# Reshaping a helical minibinder against a single-stranded DNA-binding protein

A lone phenylalanine lies among the many charged side chains of this site, a stretch of β-strands on the single-stranded DNA-binding protein of Actinomycetes. Every structure and outcome described here is computed, and none rests on a binding measurement.

Target sequence: MSLPVISGVARLTDDPELRYAASGTAVCKLRLAFNSRKKNDSTGQWEDGDTFFVDGTVFNQEAEHAAESLQRGLEVVVTGRLKTRRYETKEGEKRSVVELMVDGIGPALKFATATVNKMQRSGGSTGTRPAPAADDPWATAPPAGRNSRDDIPPF

Starting binder: HYSRRERRRMRRELREERADNVAILAQLRRELAAAGGDDPDISNQIIAFQVMIMLNTEKIAALQ

Backbone model:
Amino acid sequence: MSLPVISGVARLTDDPELRYAASGTAVCKLRLAFNSRKKNDSTGQWEDGDTFFVDGTVFNQEAEHAAESLQRGLEVVVTGRLKTRRYETKEGEKRSVVELMVDGIGPALKFATATVNKMQRSGGSTGTRPAPAADDPWATAPPAGRNSRDDIPPF
Amino acid sequence: HYSRRERRRMRRELREERADNVAILAQLRRELAAAGGDDPDISNQIIAFQVMIMLNTEKIAALQ
């Protein structure tokens, strides 16, 4: 028997929070909301129904990619395993929290488009993104040529 | 921007969350010891909660 696997579309309620442990391990914390929707019969507008909130955790290289790719408000397709954490507070109260151990995550494309950059893993990296500028990190990006297969600047 | 009252509420909530995370970390350390000190899943969870405590602390400082 294994822990229950879930998959679905969630919304990030906060920006991903990437930090590095003392070991150098990358950890990205995600705050996720799975919402149902219901139609308000009085207004004809769709509004939130029930909500399931859960914190997700991503490790290592995927943590870095998630932090770079995702932001607050974005819908994501996520899969992972649920685990209940039981603990006792300082005051002696017994509590539990549900955690999502993330196995995969990506932008949901029902209402959005995405640009995907394949990352180099070994020491053959030749591409460098510009460092963020003060106000506009894309200000220095050259116009792409019509050959979109390569991300090499024209010229 | 948050009001002074809102900032106090937010700091209190973050301190409570941090205290809970510290309790969870202590429980995880006991679980690791009970498992013989070598359990990668428990070790990863310890790392995750250390990061959560770090994040709680940073956010409290930002709301001073």

The binder starts with its first helix against target R85, Y87 and R95, while its second runs from target K83 past that phenylalanine, F59, to R19 and E17. Each round mutates the running best and is compared with it.

## Round 1: I24T

What does threonine do in place of I24 on the first helix? The variant is expected to be a weaker binder. Isoleucine rests against target R85 and Y87, whereas the mutant cannot be placed reliably. A smaller, more polar side chain probably covers that surface less well.

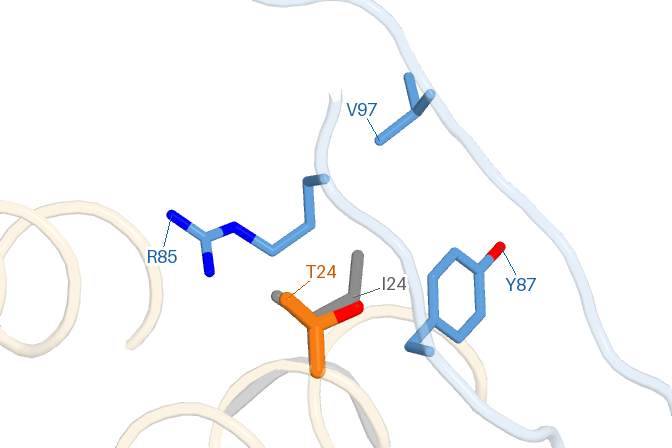
I24T laid onto the earlier pose, with the old side chain gray, the new one orange, and target R85, Y87 and V97 blue. These views use one predicted model apiece and draw its polar contacts as dashes; the text goes by what most predictions agree on, which may be fewer bonds.

## Round 2: I24W

How does tryptophan fare at the same position? A much weaker binder is expected. No dependable arrangement replaces the packing against target R85 and Y87, suggesting that the indole is too bulky for the space isoleucine fills.

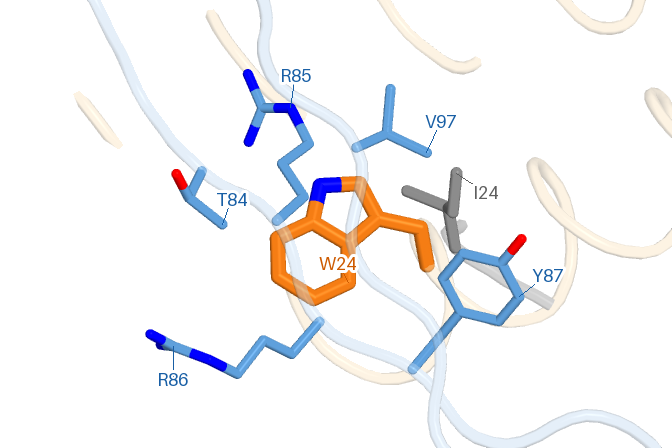
I24W beside target R85, R86, Y87 and V97.

## Round 3: E17N/L55K

What follows from pairing E17N with L55K? This design is expected to bind far more weakly. Binder E17 originally forms a salt bridge with target R31, and binder L55 lies against target E17 and R19. The mutant's pose is uncertain; a lost charge pair or lysine near arginine could each contribute.

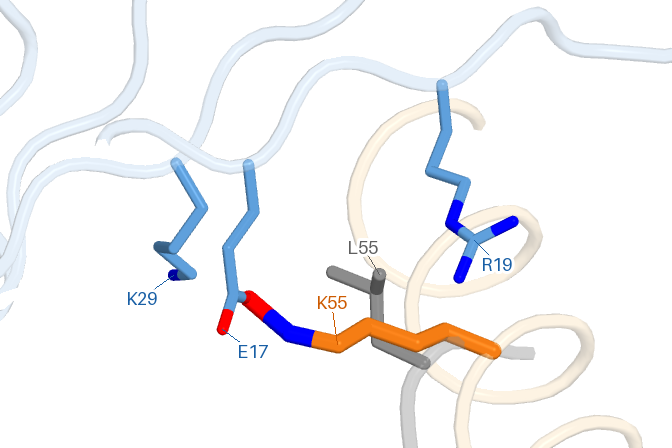
L55K with target E17, R19 and K29.

## Round 4: I24F/Q27Y/M54E

What happens when I24F and Q27Y accompany M54E? The prediction is a much weaker binder, with no trustworthy pose. Beforehand, binder Q27 only grazes target R86, and binder M54 leans on target R19. Crowding at position 24 would fit the tryptophan result, but the three effects cannot be separated.

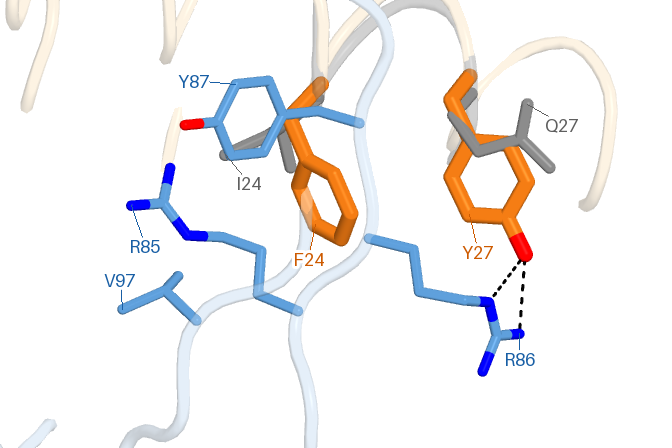
I24F and Q27Y near target R85, R86 and Y87.

## Round 5: I24E/Q45D/E58Q

How does the design respond to I24E/Q45D/E58Q? It is expected to be a far weaker binder, and its placement becomes unclear. In the parent, these positions supply packing on target R85 and Y87, hydrogen bonds to K83 and R85, and a salt bridge to R19. Adding acids near a basic surface apparently does not compensate for disturbing them.

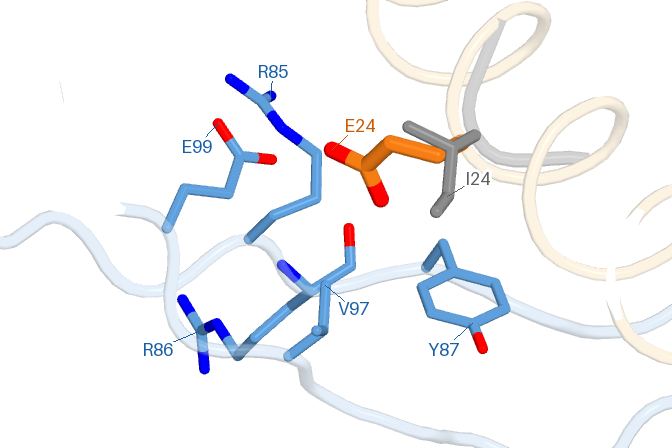
I24E laid onto the earlier pose, near target R85, Y87 and E99.

## Round 6: S43N/F49Y/M52L

What comes of S43N/F49Y/M52L on the second helix? The result is expected to be a stronger binder and replaces the start as the running best. Binder Y49 keeps phenylalanine's packing on target E99 and adds a hydrogen bond to it. Binder L52 meets target K29 as methionine does, and position 43 has no lasting contact either way. The new hydroxyl is a plausible explanation, though no variant isolates it.

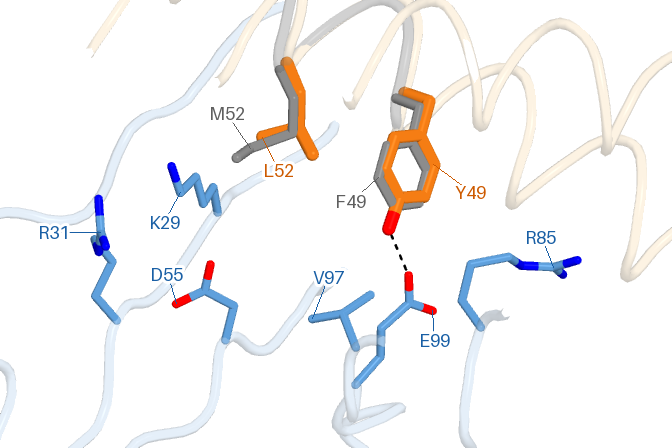
F49Y and M52L with target K29, R85 and E99.

## Round 7: T57D

Does changing binder T57 to aspartate matter? Predicted binding is about the same, so the running best stays. Neither side chain steadily engages the target. A salt bridge from binder E17 to target R31 registers elsewhere, without evident benefit.

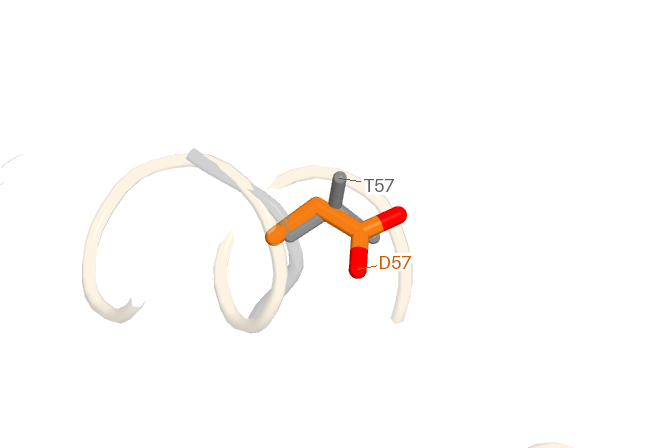
T57D, with no target residue near enough to draw.

## Round 8: D20F/L55H

What is the effect of D20F together with L55H? A far weaker binder is expected, one that cannot be positioned with confidence. Binder D20 normally touches target Y87 and pairs with R95, a salt bridge phenylalanine cannot make. Histidine may also fit less well than leucine against target E17 and R19.

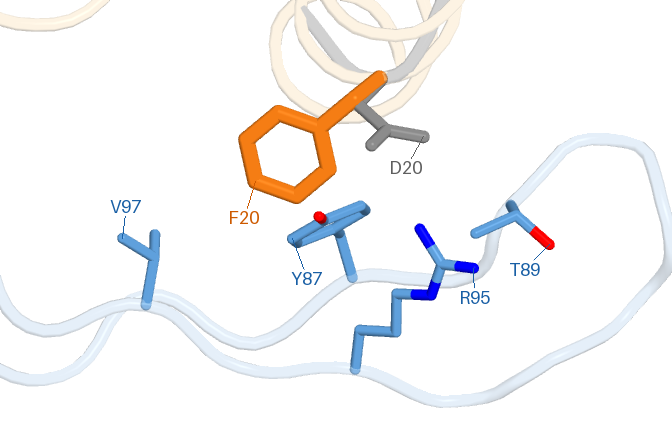
D20F laid onto the earlier pose, beside target Y87, T89 and R95.

## Round 9: Q45Y/T57D

What if T57D returns alongside Q45Y? This variant is expected to be a stronger binder, and both mutations are carried forward. Glutamine's hydrogen bonds to target K83 and R85 give way to tyrosine packing across target T57, F59, R85, E99 and M101. Binder A23 also reaches target Y87. Since T57D alone is neutral, the broad aromatic contact probably accounts for the gain.

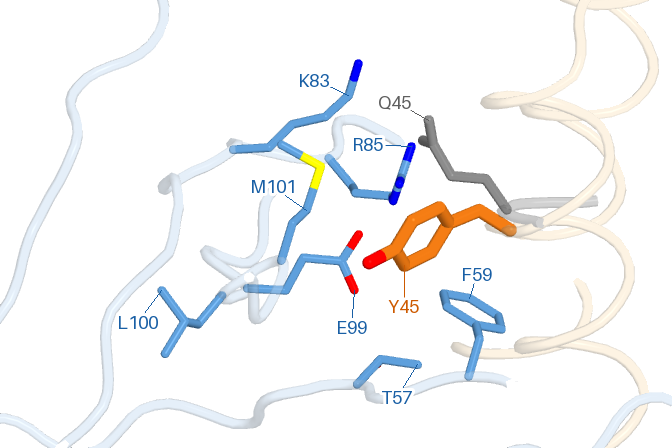
Q45Y among target T57, F59, K83, R85, E99 and M101.

## Round 10: E17L/A48G/V51F

Where does E17L/A48G/V51F lead? It is expected to give a much weaker binder, with no reliable pose. In the running best, binder E17 pairs with target R31, A48 sits on target F59, and V51 fits against target R19, A21 and V27. Leucine removes a charge, glycine may loosen the helix, and phenylalanine may overfill valine's space.

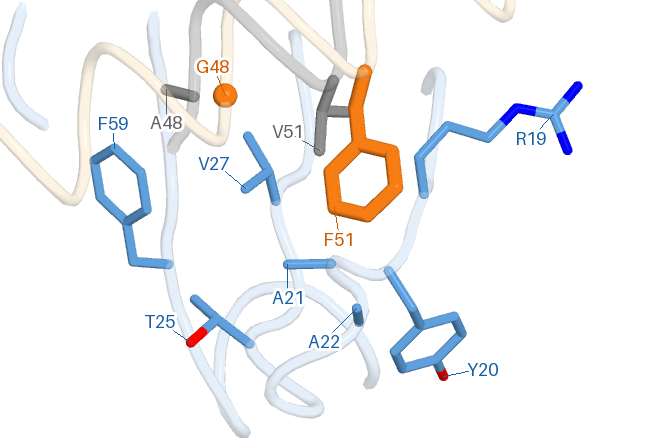
V51F and A48G with target R19, A21, V27 and F59.

## Round 11: L28Q/A48M

How do L28Q and A48M work together? The expected binder is far weaker. Position 28 merely trades a glancing contact with target R85 for one with K83. Binder M48 extends beyond alanine's contact with target F59 to target T57 and M101, while binder Y45 loses target T57, F59 and E99 and gains K83. Methionine may be competing with tyrosine for the same surface.

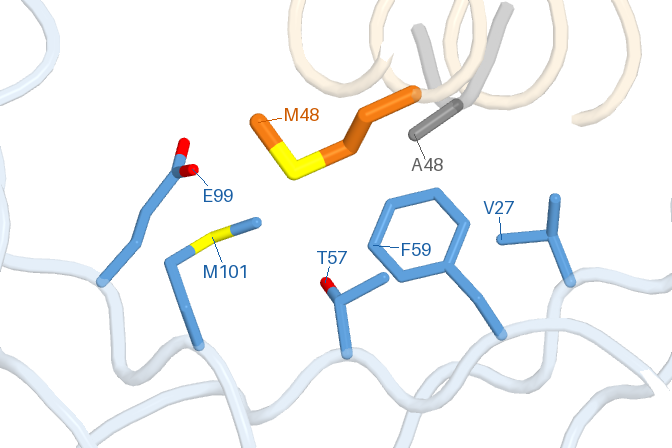
A48M beside target T57, F59, E99 and M101.

## Round 12: Y2E/E17Q/L55Q

What does Y2E/E17Q/L55Q bring? It is expected to make the binder weaker. Position 2 has no steady contact before or after, and binder Q17 loses the salt bridge to target R31. Binder Q55 only brushes target E17 and R19, where leucine packs, and binder E58 loses packing on R19. A new hydrogen bond from binder D20 to target Y87 seems insufficient to offset these losses.

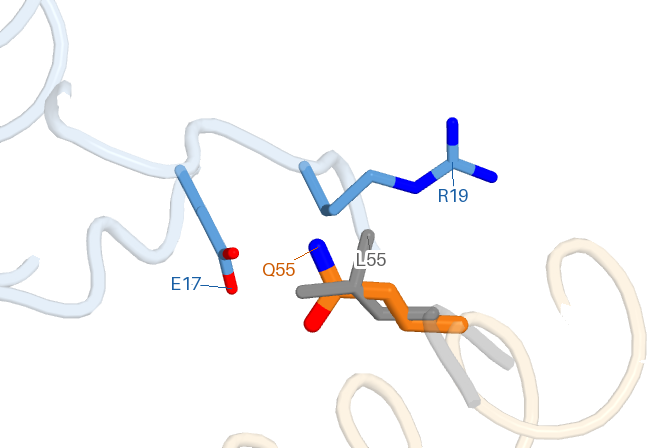
L55Q with target E17 and R19.

## Round 13: I47S

What happens when binder I47 shrinks to serine? A stronger binder is expected, and it becomes the running best. Both side chains contact target T25. Elsewhere, binder D20 gains a hydrogen bond to target Y87, while binder Q27 settles against that ring and hydrogen-bonds to the target R86 backbone. Binder A23 loses its packing on Y87, and binder Y45 leaves target T57 and F59. Removing a branched hydrophobic side chain may let the helices seat differently.

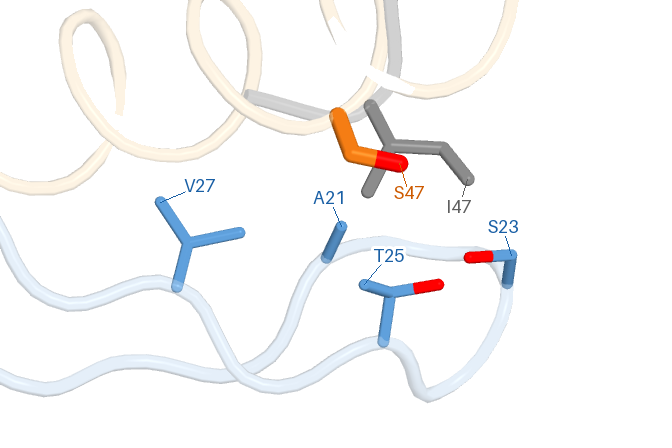
I47S near target A21, S23, T25 and V27.

## Round 14: A23S

Does A23S on the first helix make a difference? The variant is expected to be an equally strong binder, or nearly so, and is not kept. Alanine skims target E88, while serine skims Y87, E88, T89 and K90, contacts probably too light to matter.

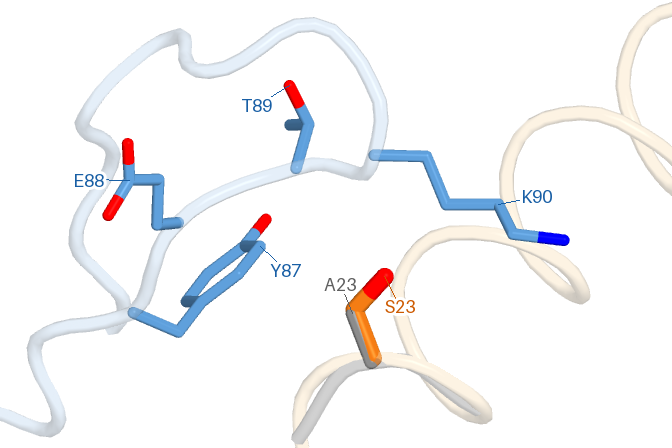
A23S beside target Y87, E88, T89 and K90.

## Round 15: N44K/Y45R/S47E

What do the charges of N44K/Y45R/S47E do? They are expected to yield a much weaker binder. Binder K44 retains the contact with target F59. Binder R45 touches F59 and forms a salt bridge with target E99, replacing tyrosine's packing on K83, R85, E99 and M101. Where serine touches target T25, binder E47 meets A21 and hydrogen-bonds to S23 and T25.

Binder E17 gains salt bridges to target K29 and R31, but binder K59 comes close to the like-charged K29. Binder Q27, Y49 and Q50 also lose contacts with target Y87, R85 and A22, respectively. The new polar contacts apparently fail to repay the disruption.

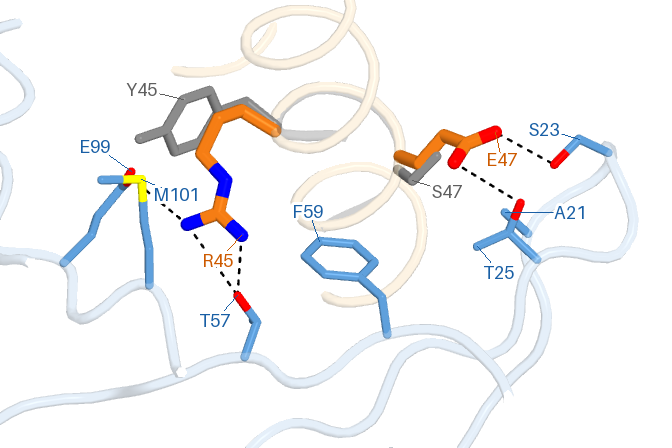
Y45R and S47E with target A21, S23, T25, F59 and E99.

## Round 16: E58D

How does shortening binder E58 to aspartate play out? Expected binding strength is essentially unchanged, and glutamate stays. Either acid forms the salt bridge with target R19, suggesting that charge matters more than reach. Binder M54 also gains a contact with target Y20.

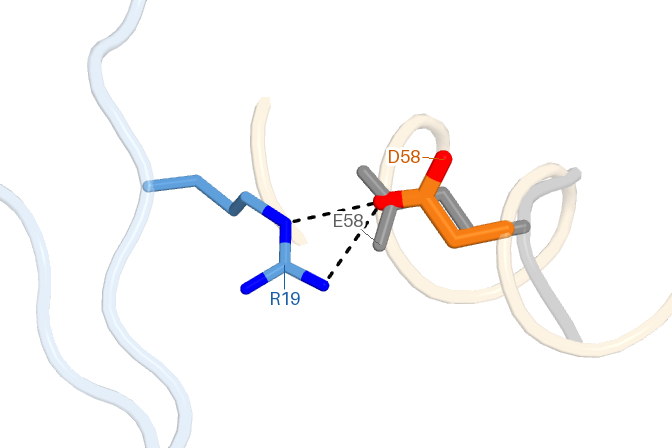
E58D with target R19.

## Round 17: S47N

What does asparagine offer in place of binder S47? A comparable binder is expected, so serine remains. Asparagine keeps the packing on target T25, adds A21, and hydrogen-bonds to S23 and T25. The contacts do not explain why these additions bring no gain.

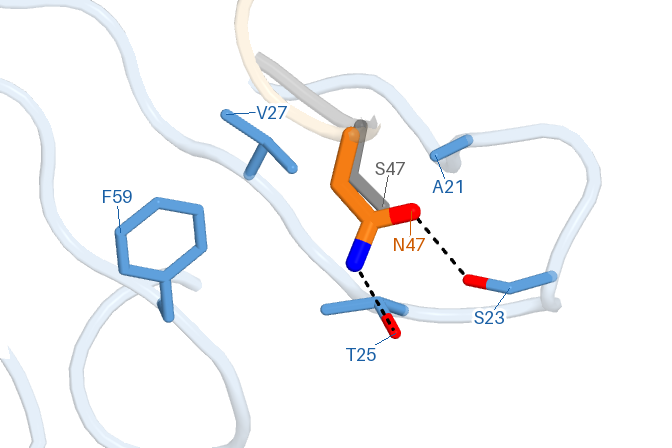
S47N near target A21, S23 and T25.

## The resulting design

The overall best comes from round 13 and carries S43N/Q45Y/I47S/F49Y/M52L/T57D. It is expected to be a far stronger binder than the start, and its interface is modelled with confidence.

Final binder: HYSRRERRRMRRELREERADNVAILAQLRRELAAAGGDDPDINNYISAYQVLIMLNDEKIAALQ

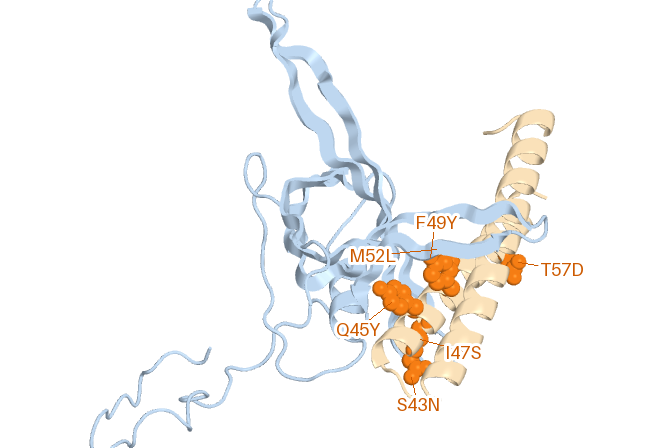
The final complex, with the target pale blue, the binder pale orange, and side chains that differ from the start as orange spheres.

## What this target wants

On the first helix, the predictions favor isoleucine at 24 against target R85 and Y87, over both threonine and tryptophan. Around it, binder D20 and E31 pair with target R95 and R85, and binder Q27 bonds to the target backbone.

On the second helix, they favor tyrosine at 45 across target K83, R85, E99 and M101, and a compact polar residue, serine or asparagine, at 47 beside target T25. The best design also has Y49 bonded to target E99, a small A48 on target F59, and aliphatic V51, L52 and L55 over the surface around target R19 and K29. Either acid at 58 suits target R19, while binder K59 pairs with target E17.

The predictions disfavor designs with added bulk at 48 or 51, polar replacements for L55, charges at 45, or loss of the acids at binder positions 17, 20 and 58. These cautions come from combined mutations, so the share of each remains uncertain.